# Ranking minibinder variants against a gamma-glutamylcyclotransferase family protein

The target was a gamma-glutamylcyclotransferase family protein from Gammaproteobacteria.

Target sequence: MNHLHQAIQRCPRVAVYGTLKHGHRNHHWLNGADMLGQDRLTGITLYDLGPYPGAKLTPSTGVTVEVYAINAEQLARLDQLEGYFHHAPSQGLYNRTTLPTQYGDAWCYIYNPAVEQGSLMDSGEW

Starting binder: HVNPEGLTREEKFERMGYAHRIALQEAMAAGDHKLISLLGASLRGIAQVFLAPGPPDPDDLRETLSYIEKAIPRLGDPEVRDLMEDAKEILKHV

Computed backbone of the complex, before any changes:
Amino acid sequence: MNHLHQAIQRCPRVAVYGTLKHGHRNHHWLNGADMLGQDRLTGITLYDLGPYPGAKLTPSTGVTVEVYAINAEQLARLDQLEGYFHHAPSQGLYNRTTLPTQYGDAWCYIYNPAVEQGSLMDSGEW
Amino acid sequence: HVNPEGLTREEKFERMGYAHRIALQEAMAAGDHKLISLLGASLRGIAQVFLAPGPPDPDDLRETLSYIEKAIPRLGDPEVRDLMEDAKEILKHV
């Protein structure tokens, strides 16, 4: 609990690029969260992993994200969904880091495993 | 082996998370992209089964079981395979 409250105190927003986006199958995990708007982030690159996408922290022509204001309880559920392990962040399926958006800094999930370059999504759109 | 009837919902969820974390570590060390993808899909199914409001959707259960079943033969460490077999058994009794 303490690490989640500290994370939200640092940054009370999440930027999502995949199945959590409005109209996608996991969006309901953000029910009750205020959508602040859409942005396009050039600090990440989007990859098609099959059933879900992943982002790498590398420059791109842009990835379309939706930014939401969230609380610690919502972040806890997102961390579970994304397989983020706060005491071993590089060992989980995703890590997360803060990235600048036009709505302020937002947590963004970053895919830990190696990706194949052929899975690159140039469009930046999931 | 595990007796799912002796576990609370919270204990079931914790065991599911642990098994997947350990399996994911093996998969990442091996560079097995297919296994990583199966484990990732399974983790998301587990979140849907245990954390979503209301009773679990039978299609989500069946799909998650399928990912676990496909992942198990790709694991080389017998202790890790046993953890995932236990996870499968727990999920069958949700």

All structures and outcomes here were computed predictions, and none was confirmed by experiment.

## 1. L24Y

L24Y made predicted binding much weaker than that of the starting design, which remained the baseline. In binder helix 1, leucine had rested against target loop residues G92 and L93. Tyrosine kept those contacts, reached target P113 and hydrogen-bonded to the G92 backbone. The added contacts did not explain the loss, although the large ring may have fitted poorly.

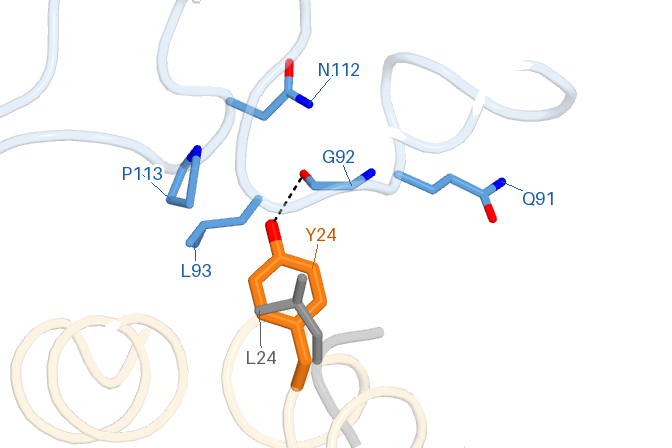
L24Y, with the old side chain gray, the new one orange, and target Q91, G92, L93, N112 and P113 blue. These views use one predicted model apiece and draw its polar contacts as dashes; the description keeps to bonds found in a majority of the models.

## 2. Y18E

The binder bearing Y18E far outperformed the baseline in the predictions. On helix 1, tyrosine had made no lasting target contact, whereas glutamate hydrogen-bonded to target loop residue H87. Binder R21 also gained a hydrogen bond to target Q91. A carboxylate is a good partner for histidine and probably helped anchor this loop. Y18E entered the baseline.

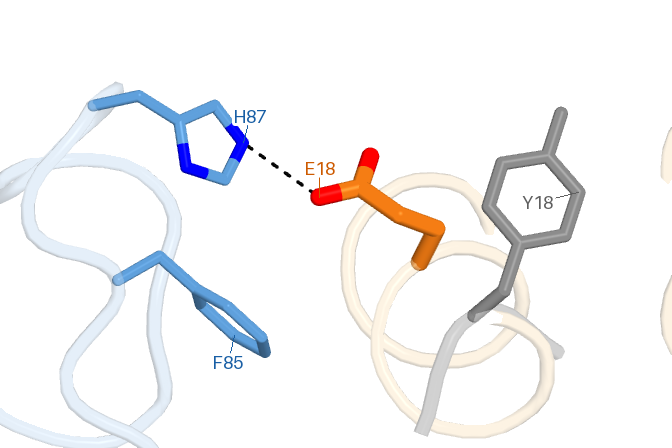
Y18E with target F85 and H87.

## 3. G40Y

G40Y, applied to this baseline, yielded a much looser predicted binder. Glycine in helix 2 had only grazed target Y52 and L93. The tyrosine variant could not be placed reliably on the target, so there were no new contacts to interpret, and crowding was only a possible cause.

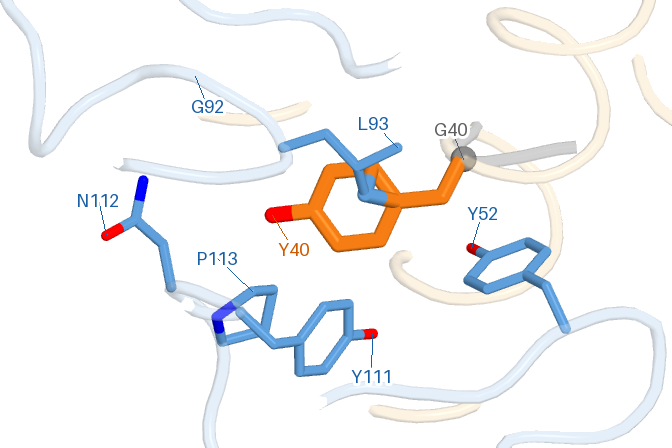
G40Y with target Y52, G92, L93, Y111, N112 and P113.

## 4. G40L

In comparison to the baseline, the binder carrying G40L showed a large loss of predicted affinity. Leucine pressed against target L93, but the binder shifted, and its H33 lost contact with target A114 and E116. This suggested that glycine's lack of a side chain let helix 2 sit close to the target.

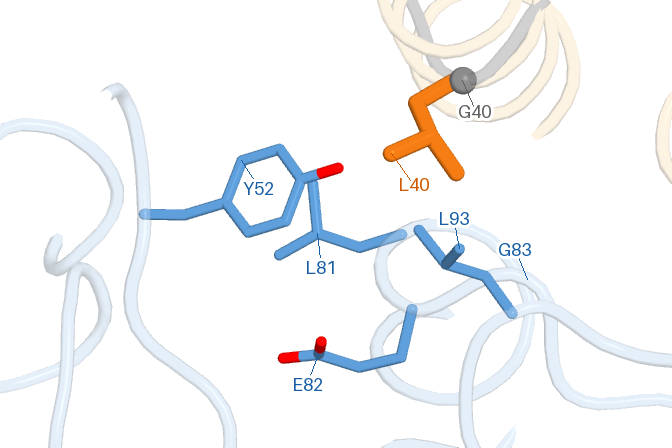
G40L, with the old binder laid onto the new pose, near target Y52, L81, E82, G83 and L93.

## 5. Q48E

Owing to Q48E, the modelled complex weakened. Glutamine in helix 2 had hydrogen-bonded to target N26 and W29. Glutamate still lay against W29 but made neither bond. The site appeared to prefer a neutral amide, which can both donate and accept hydrogen bonds.

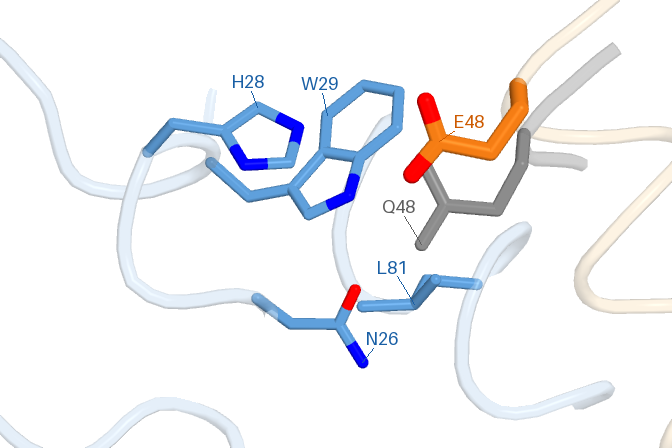
Q48E with target N26, H28, W29 and L81.

## 6. L24A

With L24A, predicted binding went down sharply. Leucine had packed against target L93, which alanine scarcely reached, and binder M28 lost its contact with target N112. A methyl group was probably too small to cover this hydrophobic spot.

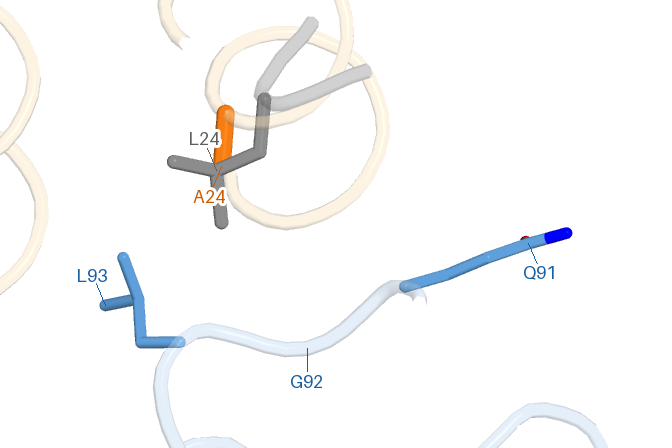
L24A with target Q91, G92 and L93.

## 7. A47W

A47W made predicted binding much weaker. Alanine in helix 2 had sat against L81 in a target helix. Tryptophan contacted both L81 and Q80 and hydrogen-bonded to the Q80 backbone, but binder F13 lost target Q80, while binder R21 and Q25 lost interactions with target Q91. Accommodating the ring seemed to disturb helix 1.

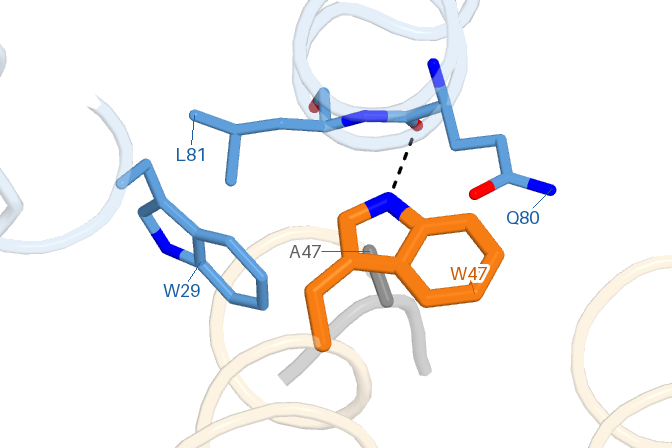
A47W with target W29, Q80 and L81.

## 8. A41L

The binder bearing A41L outperformed the baseline in the predictions. Alanine in helix 2 had only brushed target Y52, whereas leucine packed against both P51 and Y52. Covering these loop rings with a nonpolar side chain probably outweighed losses elsewhere, such as binder H33's contact with target A114. A41L joined Y18E in the baseline.

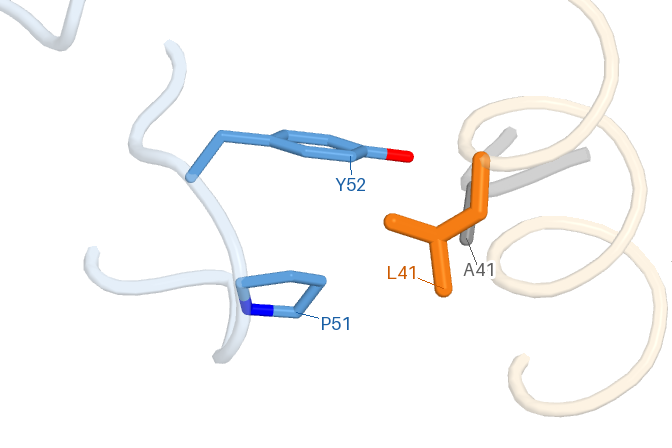
A41L with target P51 and Y52.

## 9. F50N

F50N, applied to this baseline, yielded a tighter predicted binder. Phenylalanine in helix 2 had no consistent target partner, but asparagine hydrogen-bonded to target Q80. Binder A47 and L51 gained contacts with target Q80 and L81 respectively, although binder F13 lost Q80. The small amide likely helped the binder and target helices settle together. The baseline now carried Y18E/A41L/F50N.

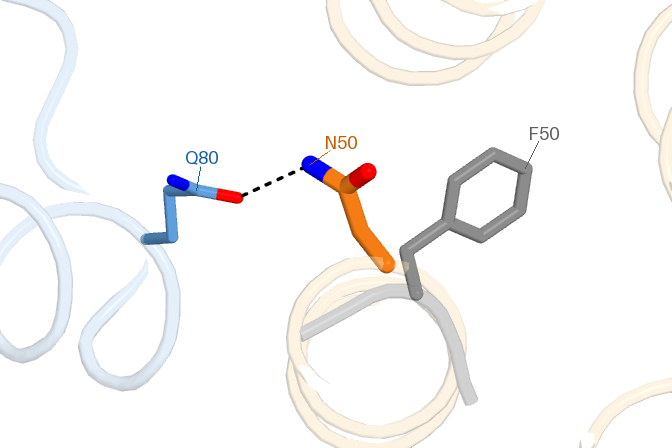
F50N with target Q80.

## 10. R44Q

In comparison to the baseline, the binder carrying R44Q showed essentially no change in predicted affinity. Arginine in helix 2 had formed a salt bridge with target E82 and a hydrogen bond to the L81 backbone, but it also lay near the target's positively charged R25. Glutamine only skimmed target R25, N26 and L81. Lost attraction and relieved repulsion may have cancelled out. The baseline kept R44.

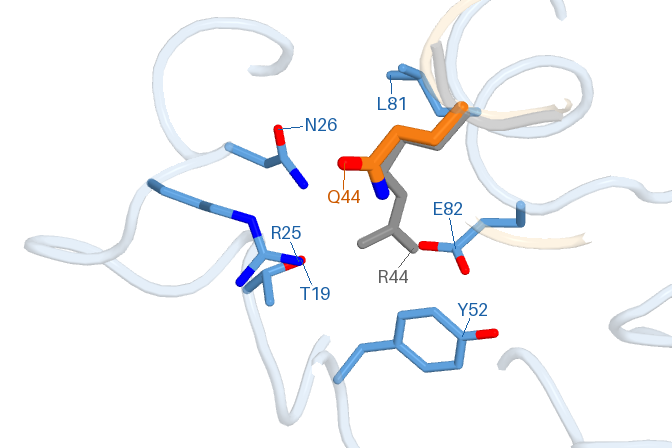
R44Q with target T19, R25, N26, Y52, L81 and E82.

## 11. G17T

With G17T, the modelled complex stayed about as strong as before. Both residues at this helix 1 position made only glancing contact with target F85. Binder E18 and R21 lost their hydrogen bonds to target H87, perhaps offset by binder F13 regaining target Q80 and binder Q25 bonding to the target Q91 backbone. Glycine was retained.

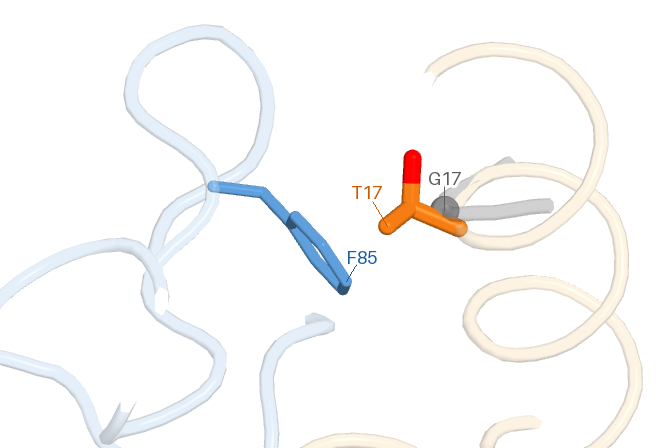
G17T with target F85.

## 12. A47Y

What happened with A47Y was that predicted binding went down. Alanine had contacted target Q80 and L81, but tyrosine kept only Q80, and binder N50 lost its hydrogen bond to that residue. As with tryptophan, the ring was probably too bulky for the space between the helices.

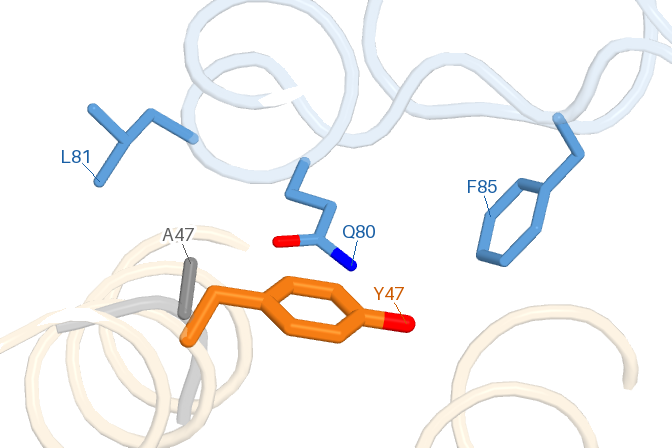
A47Y with target Q80, L81 and F85.

## 13. A47F

A47F made predicted binding weaker. Phenylalanine also kept alanine's contact with target Q80 and lost L81, although binder N50 held its hydrogen bond this time. That pointed to ring bulk, rather than tyrosine's hydroxyl or the broken bond, as the shared problem.

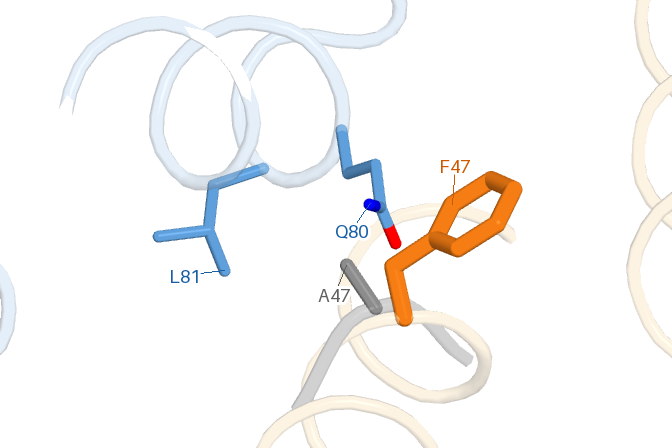
A47F with target Q80 and L81.

## 14. G40Y

The binder bearing G40Y, now alongside L41 and N50, underperformed the baseline in the predictions. Tyrosine packed against target Y52 and L93, which glycine had hardly touched, but binder L41 lost target P51 and Y52. The added bulk apparently won its contacts at a neighbor's expense.

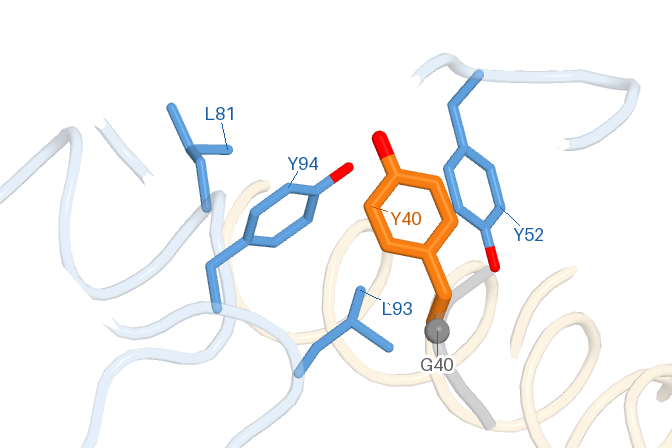
G40Y with target Y52, L81, L93 and Y94.

## 15. L24P

L24P, applied to the baseline, yielded a much looser predicted binder. Proline did not maintain leucine's contacts with target G92 and L93. Binder E18 lost its hydrogen bond to target H87, and binder R21 its bonds to H87 and Q91. Lacking a backbone amide hydrogen, proline may have distorted helix 1.

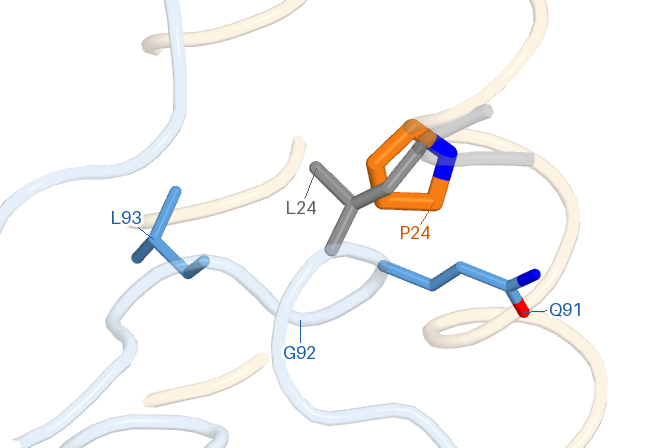
L24P with target Q91, G92 and L93.

## 16. L24I

In comparison to the baseline, the binder carrying L24I showed about the same predicted affinity. Isoleucine met target Q91, G92 and L93 only lightly, where leucine had packed against G92 and L93. Given the tyrosine, alanine and proline results, a medium aliphatic side chain that suits a helix seemed to matter more than the exact contacts. Leucine stayed.

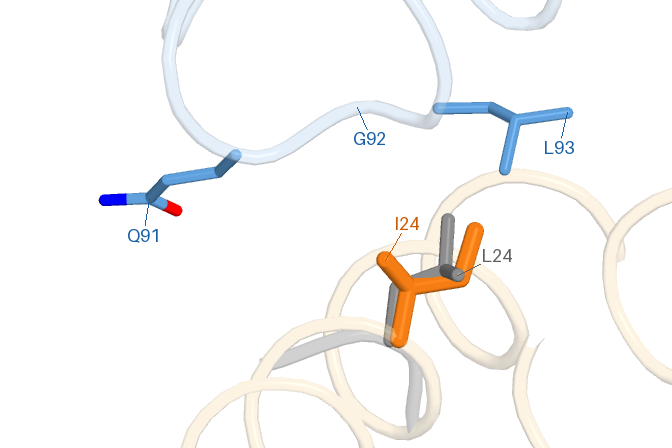
L24I with target Q91, G92 and L93.

## 17. M28T

With M28T, the modelled complex held about as well as before. Methionine in helix 1 had lain against target Q91, N112 and P113, while the shorter threonine only grazed P113. Those loop contacts apparently contributed little, and the baseline was unchanged.

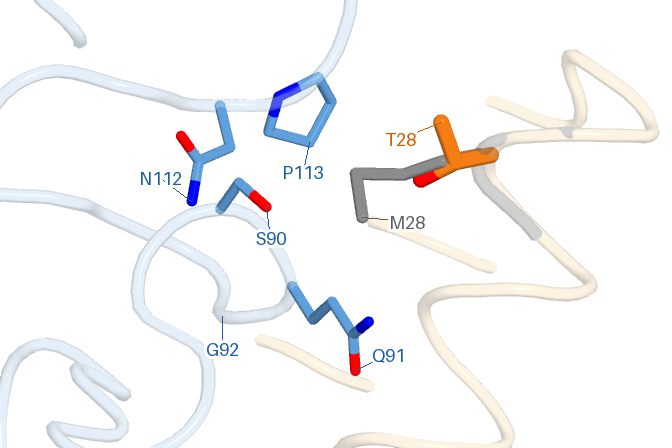
M28T with target S90, Q91, G92, N112 and P113.

## The final design and the target's preferences

The best design was Y18E/A41L/F50N, which ranked far above the start and had a confidently predicted interface.

Final binder: HVNPEGLTREEKFERMGEAHRIALQEAMAAGDHKLISLLGLSLRGIAQVNLAPGPPDPDDLRETLSYIEKAIPRLGDPEVRDLMEDAKEILKHV

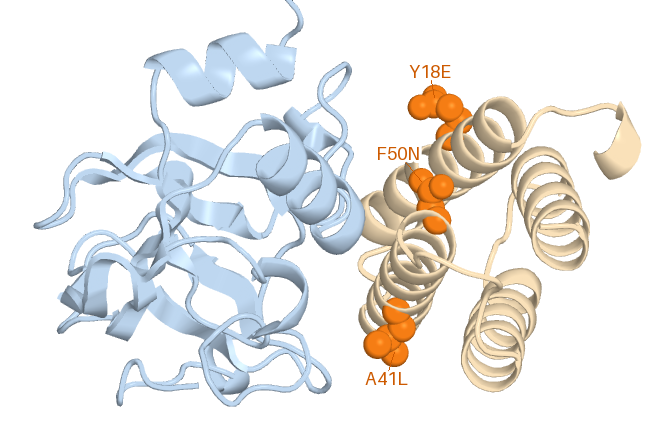
The final complex, with the target pale blue, the binder pale orange and the Y18E/A41L/F50N side chains as orange spheres.

On binder helix 1, the predictions favored glutamate at 18, facing target H87, and a medium aliphatic residue at 24, facing target G92 and L93. Binder R21 also engaged this loop but was never varied.

On helix 2, they favored hydrophobic leucine at 41 against target P51 and Y52, and neutral amides at 48 and 50, near target W29 and Q80 respectively. They also favored very small residues at 40 and 47, where glycine and alanine probably allowed a close approach. Binder I36 and L51 supplied further packing that went untested, while positions 17, 28 and 44 each tolerated the one substitution tried.

The predictions argued against bulk at binder position 40, aromatic rings at 47, glutamate at 48, and tyrosine, alanine or proline at 24, even when the new side chain added contacts of its own.